Interviewer: What surface does the binder cover on this target, a TIR domain-containing protein from Streptococcus?

Designer: A largely hydrophobic patch of helices and loops, with charged side chains around it. The structures and changes in binding I describe are all computed, with nothing measured in a lab.

Interviewer: The target sequence is: MRLYLSKHQDRHQSLIETLDAYGIAYELVDFEQLKKEDVLEWMRLSPDCFAFLTPTCLIYKRRDNLPFSRFLDIIWDNRARSLRLPLIVDKGHVYPDVTLEDLRTFLPRELKAEKRQALKALLSV

The starting minibinder, 63 residues long, is: MSAAERELERFLERLLSFFFGRKRRGSPSAEEFRDFTKEFQALFPEVSRPTIERIIRRVWRRQ

The two are predicted to dock like this:
């Protein structure tokens, strides 16, 4: 599992704490560590190629004669706003715009009920 | 055809639908062909350039 953080790293501390509480092994990738090759991997793994793009970035698809290389440049050059972060890559699947609720899909089944109750108490705000 | 080649073919079909929608496309321009070939070499480094070019021509004919 790899967790890709947005530029606003402080907003994602609850995600990190939750993964740690689940005992899940994962690699953390800060926004500054993000590489273009990571985004290319997401395109290949995503069922619709572009599930990880924000609606703002998808508007560029409506421009006639936009070369594919130019669209990729737009995605990368604007990566602070073009990508639905935070994002998880796990077991060949891409999960864009991950929420705390989404993390339940990674919890081992045997621990799910007990950890879910403790997690709900922690995350109630 | 390999798993990677099938993946590339499906990806290109979705990509052409994304960019052109329902518009009919003839053959790609020389510039379009080179552009897709270049980016697909980066996306699918395990697929040879001649194979990438063959898949692009095949999928474009289907449009």
């Amino acid at each position: 599992m790899r967790l890709y953080l947005s530029k606003h790293q402080d907003r994602h501390q609850s995600l990190i704490e939750t993964l740690d509480a689940y005992g899940i092994a994962y690699e953390l990738v800060d926004f500054e560590q993000l590489k273009k090759e990571d985004v290319l991997e997401w395109m290949r793994l995503s069922p619709d190629c572009f599930a990880f793009l924000t609606p703002t970035c998808l508007i560029y698809k409506r421009r006639d004669n936009l070369p594919f290389s130019r669209f990729l440049d737009i995605i990368w050059d604007n990566r602070a706003r073009s990508l639905r972060l935070p994002l998880i890559v796990d077991k060949g699947h891409v999960y864009p715009d991950v929420t705390l609720e989404d993390l339940r899909t990674f919890l081992p089944r045997e621990l799910k009920a007990e950890k879910r109750q403790a997690l709900k108490a922690l995350l109630s705000v | 055809m390999s798993a990677a080649e099938r993946e590339l073919e499906r990806f290109l079909e979705r990509l052409l639908s994304f960019f052109f929608g329902r518009k009919r496309r003839g053959s790609p321009s020389a510039e379009e062909f080179r552009d897709f070939t270049k980016e697909f070499q980066a996306l699918f480094p395990e697929v040879s350039r001649p194979t990438i070019e063959r898949i692009i021509r095949r999928v474009w004919r289907r449009q």

How do they meet?

Designer: The binder's first two helices surround target Phe68, with the first also reaching Cys49, Phe50 and Phe71. Binder Glu7 and Glu46 form salt bridges with target Arg44. Each mutant carries replacements in the binder and is compared with the template, the best design so far.

Interviewer: What does Phe19Tyr, in the first helix, do?

Designer: It scores far below the template. Phe19 rests against target Phe68 and Phe71. Tyrosine adds only a hydroxyl, but this mutant has no reliably predicted pose, so contacts cannot explain the drop.

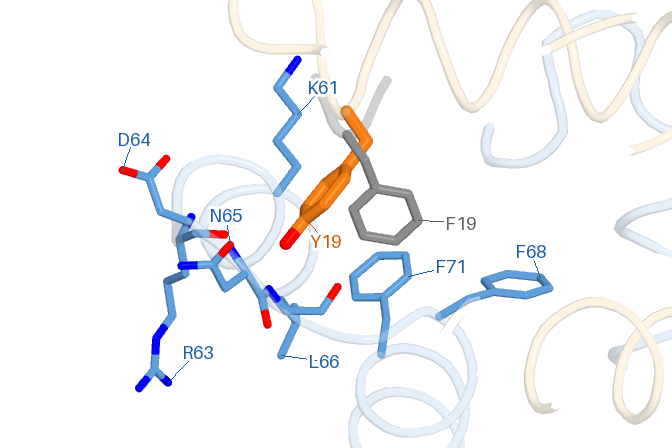
Phe19Tyr laid onto the template's pose near target Lys61, Leu66, Phe68 and Phe71, with the old side chain gray, the new one orange and target residues blue. In every panel, a dashed line is a polar contact in that particular model; the discussion ignores those that don't recur across predictions.

Interviewer: And Phe19Tyr together with Phe18Gln, plus Glu39Val and Ala42Val in the second helix?

Designer: This scores above the template and replaces it. Phe18 lay against target Phe50, Leu58, Lys61 and Phe71; Gln18 instead hydrogen bonds to the backbone of target Pro47 and Cys49. Tyr19 keeps its aromatic partners, adds Phe50 and Lys61, and bonds to the target's Leu66 backbone. Val39 gives up most of glutamate's contact, while Val42 settles against target Leu40. Tyrosine's effect evidently depends on its neighbours. Perhaps the smaller residue at 18 makes room, though no replacement can be credited alone.

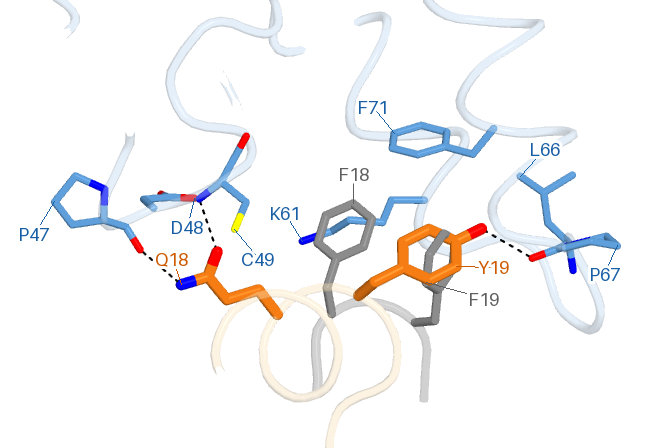
Phe18Gln and Phe19Tyr beside target Pro47, Cys49, Lys61, Leu66 and Phe71.

Interviewer: What about Arg14Lys, Gln18Asn and Tyr19Ile in the first helix, with Phe44Leu in the loop after the second?

Designer: That mutant falls far below the template. Lys14 preserves arginine's bonds to the target backbone, but the shorter Asn18 bonds to target Asp48 in place of Pro47 and Cys49. Ile19 loses target Lys61, Leu66 and Phe71, and Leu44 leaves target Arg44. Lost reach is a plausible cause.

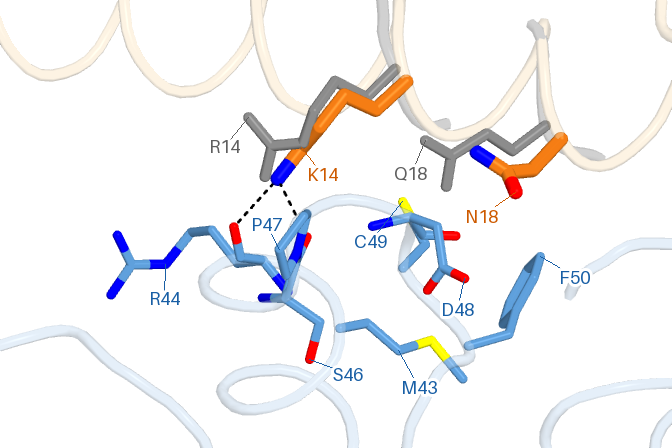
Gln18Asn and Arg14Lys along target Arg44, Ser46, Pro47, Asp48 and Cys49.

Interviewer: How does Phe36Leu fare, in the second helix?

Designer: It scores above the template and is carried forward. Both side chains touch target Phe68, but now binder Val39 joins in and Asp35 bonds to that residue's backbone. The smaller leucine may let the helix sit more snugly.

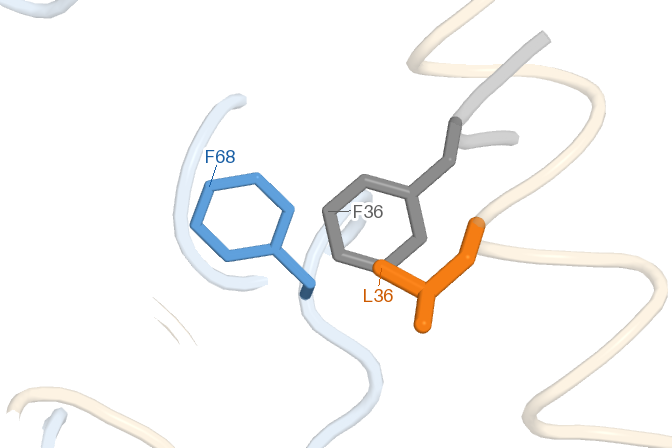
Phe36Leu next to target Phe68.

Interviewer: Take Glu7Asp, Glu13Gln, Glu31Ala and Arg57Lys, spread over all three helices.

Designer: They score about level with the template, which stays. Asp7 keeps glutamate's salt bridge to target Arg44, and the other positions have no lasting target contact before or after. That fits an unchanged result.

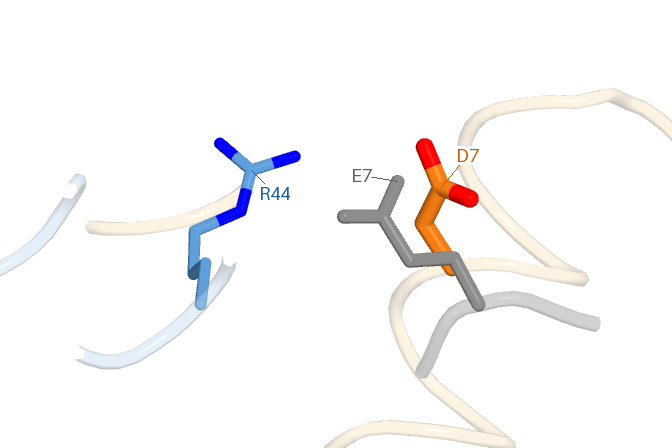
Glu7Asp beside target Arg44.

Interviewer: What happens with Phe11Ile and Tyr19Asn in the first helix, plus Leu36Phe?

Designer: The mutant scores far below the template. Ile11 loses target Met43, and Asn19 abandons all of tyrosine's contacts, probably being too small and polar for that aromatic patch. Binder Gln18 also loses its bonds to the target backbone. Phe36 still touches target Phe68, but reverses an earlier gain.

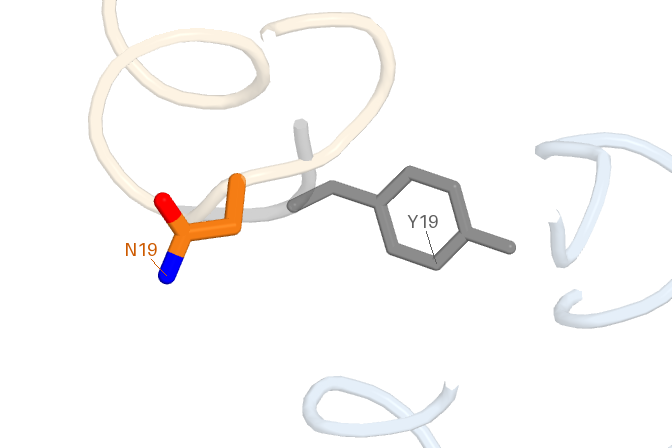
Tyr19Asn, with the old binder laid onto the new pose and no target residue close enough to draw.

Interviewer: And Glu7Asp with Glu13Arg in the first helix and Glu32Asp in the second?

Designer: These score above the template, and all three are kept. Asp32 forms a salt bridge with target Arg62, where glutamate had no stable contact, and binder Glu31 reaches target Pro67. Asp7 loses its bridge to target Arg44 here, and position 13 stays off the interface. The new contacts around 32 may account for the gain, but that replacement is not isolated.

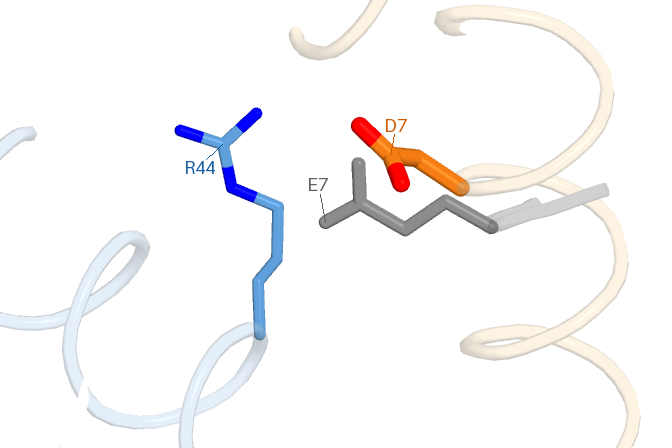
Glu7Asp and target Arg44.

Interviewer: How about Phe11Leu, Arg14Lys, Gln18Leu and Phe44Asn?

Designer: Together they land far below the template. Leu11 loses target Phe68, Lys14 loses the bond to the target's Arg44 backbone, and Asn44 leaves that arginine altogether. Leu18 still touches target Asp48 and Cys49, but its side chain cannot hydrogen bond. Any of these losses could contribute.

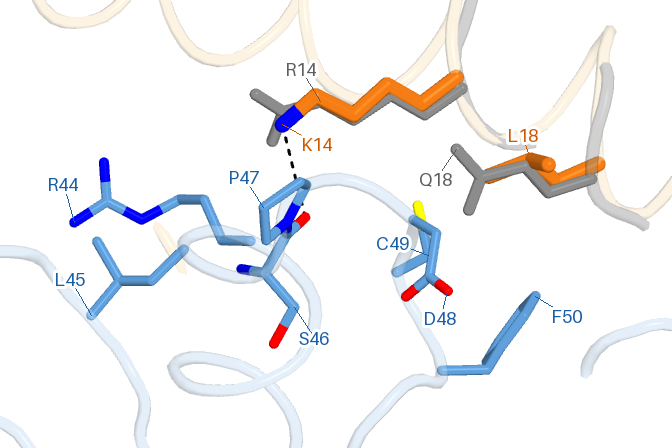
Gln18Leu and Arg14Lys along the target stretch from Arg44 to Phe50.

Interviewer: What comes of Met1Ser at the binder's tip, Asp35Met in the second helix and Phe44Tyr?

Designer: The mutant scores above the template and takes its place. Met35 trades aspartate's hydrogen bonds to target Phe68 and Ser69 for packing against Ser69 and Leu72. Binder Asp32 and Glu31 take over bonding to Phe68 and Ser69, so the helix may gain hydrophobic contact at little polar cost. Tyr44 lies against target Arg44 as phenylalanine did, and position 1 stays clear. Their separate effects are unknown.

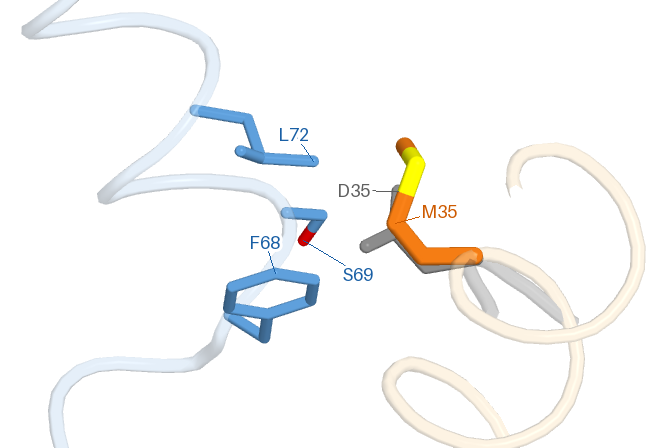
Asp35Met near target Phe68, Ser69 and Leu72, with the old binder laid onto the new pose.

Interviewer: Consider Lys23Glu, in the loop after the first helix, with Val42Lys and Tyr44Glu.

Designer: That scores far below the template, despite new salt bridges from Lys42 to target Glu37 and from Glu44 to target Arg44. Position 42 loses target Leu40, position 44 loses its ring, and Glu23 drops lysine's faint contact with target Asp64. Exposed charge pairs compete with water and may not repay the lost packing.

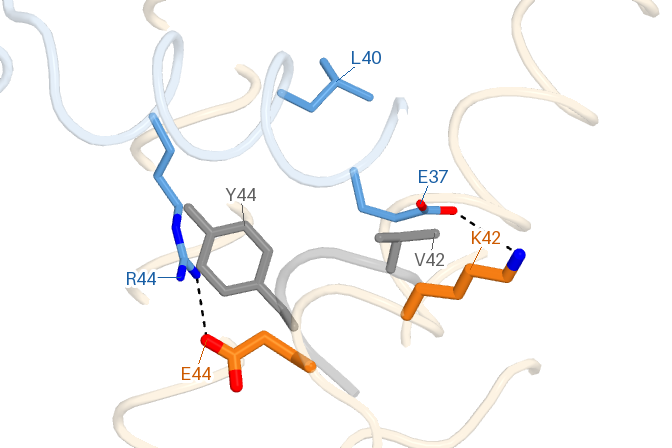
Val42Lys and Tyr44Glu with target Glu37, Leu40 and Arg44.

Interviewer: What does Phe20Tyr do, in the first helix?

Designer: It scores below the template. The ring stays on target Phe68 and gains a bond to its backbone, but binder Glu31 loses target Pro67 and Ser69. Accommodating the hydroxyl may disturb the neighbouring helix.

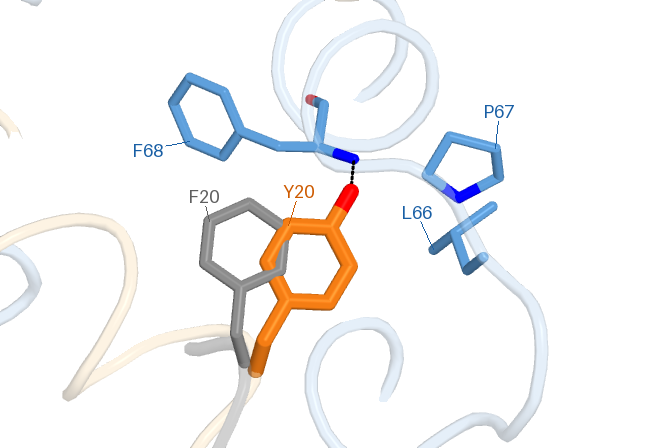
Phe20Tyr beside target Leu66, Pro67 and Phe68.

Interviewer: And Asp7Asn, Phe11Val, Asp32Glu and Leu43Val, across the first two helices?

Designer: This mutant comes in far below the template, with no trustworthy pose from which to read new contacts. In the template, Asp7, Phe11 and Leu43 all meet target Arg44, while Asp32 bonds to the target's Phe68 backbone. Removing a charge and shrinking two hydrophobic side chains around that arginine could be costly.

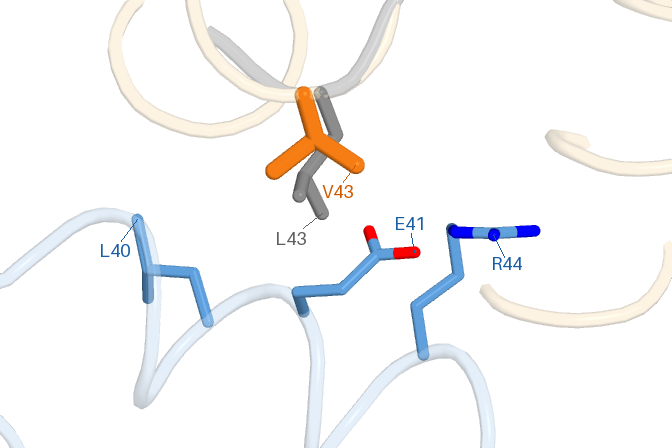
Leu43Val laid onto the template's pose near target Leu40, Glu41 and Arg44.

Interviewer: What of Leu15Phe in the first helix, with Glu31Tyr and Val42Asn?

Designer: They score far below the template. Phe15 adds target Phe50 to leucine's Cys49 and Phe68 contacts, but binder Phe20 loses Phe68, perhaps through crowding. Tyr31 only grazes target Ser69, where glutamate made a hydrogen bond, and Asn42 keeps target Leu40 but loses Glu37.

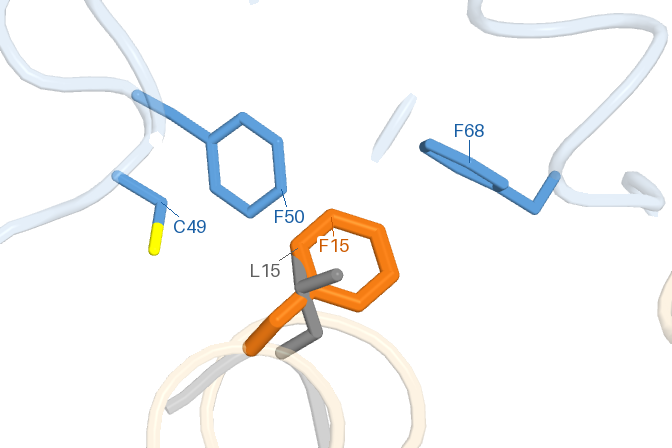
Leu15Phe among target Cys49, Phe50 and Phe68.

Interviewer: How does Phe20Ile fare on its own?

Designer: It scores far below the template. Phenylalanine reaches target Phe68, whereas isoleucine makes no lasting contact with the target. Taken with the tyrosine result, this suggests the position needs a ring's reach and prefers one without a hydroxyl.

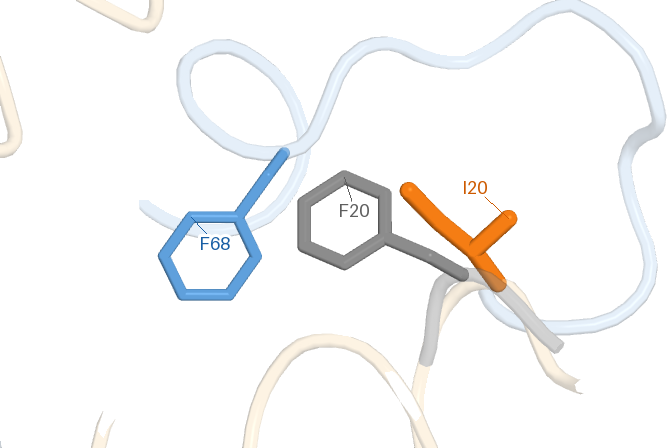
Phe20Ile and target Phe68.

Interviewer: What about Phe11Tyr, Lys23Asn, Asp32Asn and Leu43Tyr?

Designer: The result is far below the template. Tyr11 loses target Cys49, Asn23 no longer brushes target Asp64, and Asn32 keeps aspartate's backbone bond. Tyr43 retains leucine's packing and adds bonds to the backbone of target Glu37 and Glu41, though binder Val42 loses Glu37. These modest shifts do not clearly explain so large a drop.

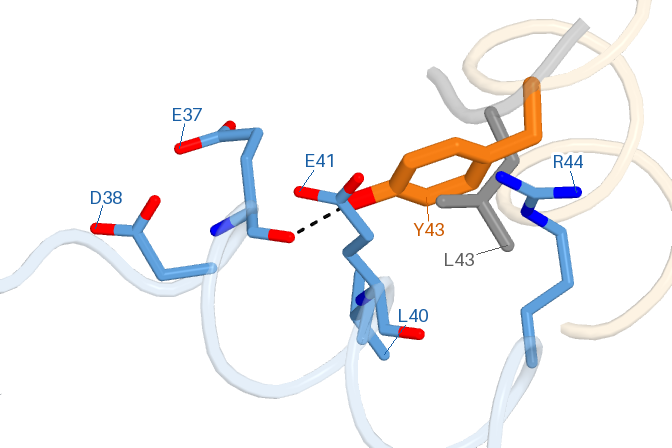
Leu43Tyr beside target Glu37, Leu40, Glu41 and Arg44.

Interviewer: And Gln18Leu with Val42Asn and Leu43Ile?

Designer: This scores far below the template. Leu18 forfeits glutamine's bonds to the target backbone. Asn42 bonds to target Glu37 but leaves Leu40, while Ile43 keeps Leu40 and loses Glu41 and Arg44. Weaker anchoring of both helices is a plausible reason.

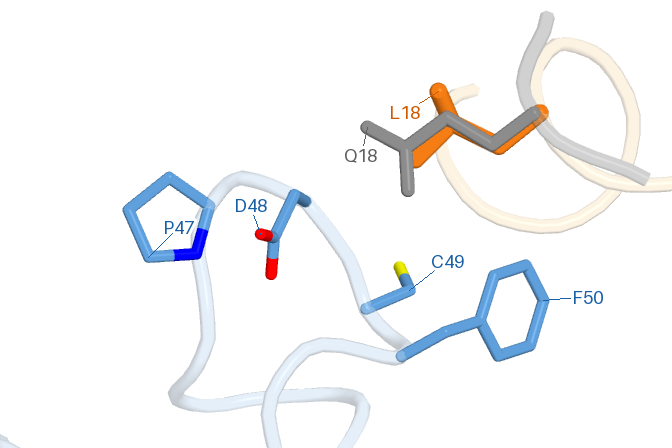
Gln18Leu against target Pro47, Asp48, Cys49 and Phe50.

Interviewer: Which design is best overall?

Designer: The template established by Met1Ser, Asp35Met and Phe44Tyr, which also inherits Glu7Asp, Glu13Arg, Phe18Gln, Phe19Tyr, Glu32Asp, Phe36Leu, Glu39Val and Ala42Val. It scores far above the start, with a confidently predicted interface.

Its sequence is: SSAAERDLERFLRRLLSQYFGRKRRGSPSAEDFRMLTKVFQVLYPEVSRPTIERIIRRVWRRQ

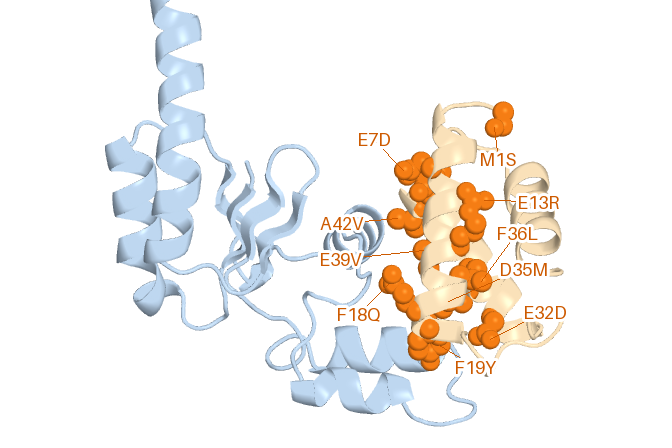
The final complex, with the target pale blue, the binder pale orange and side chains that differ from the start as orange spheres.

Interviewer: So what does this target want from a binder?

Designer: The predictions favor enclosing target Phe68 with binder Leu15, Tyr19, Phe20 and Leu36. Single replacements support phenylalanine at 20 and leucine at 36, while tyrosine at 19 is favored only alongside other changes.

The remaining preferences are less certain because they come from combined replacements. The target's loop backbone from Ser46 to Cys49 suits long hydrogen bond donors, binder Arg14 and Gln18. Around target Leu40 and Arg44, the predictions favor hydrophobic Phe11, Val42 and Leu43, with a ring at 44. Near target Phe68, Ser69 and Leu72, they favor polar Glu31 and Asp32 beside hydrophobic Met35.

They argue against shrinking the rings at 11, 19, 20 or 44, shortening Gln18 or making it nonpolar, and trading packing for exposed salt bridges. An added hydrogen bond is no guarantee of stronger predicted binding, especially when neighbouring contacts are lost.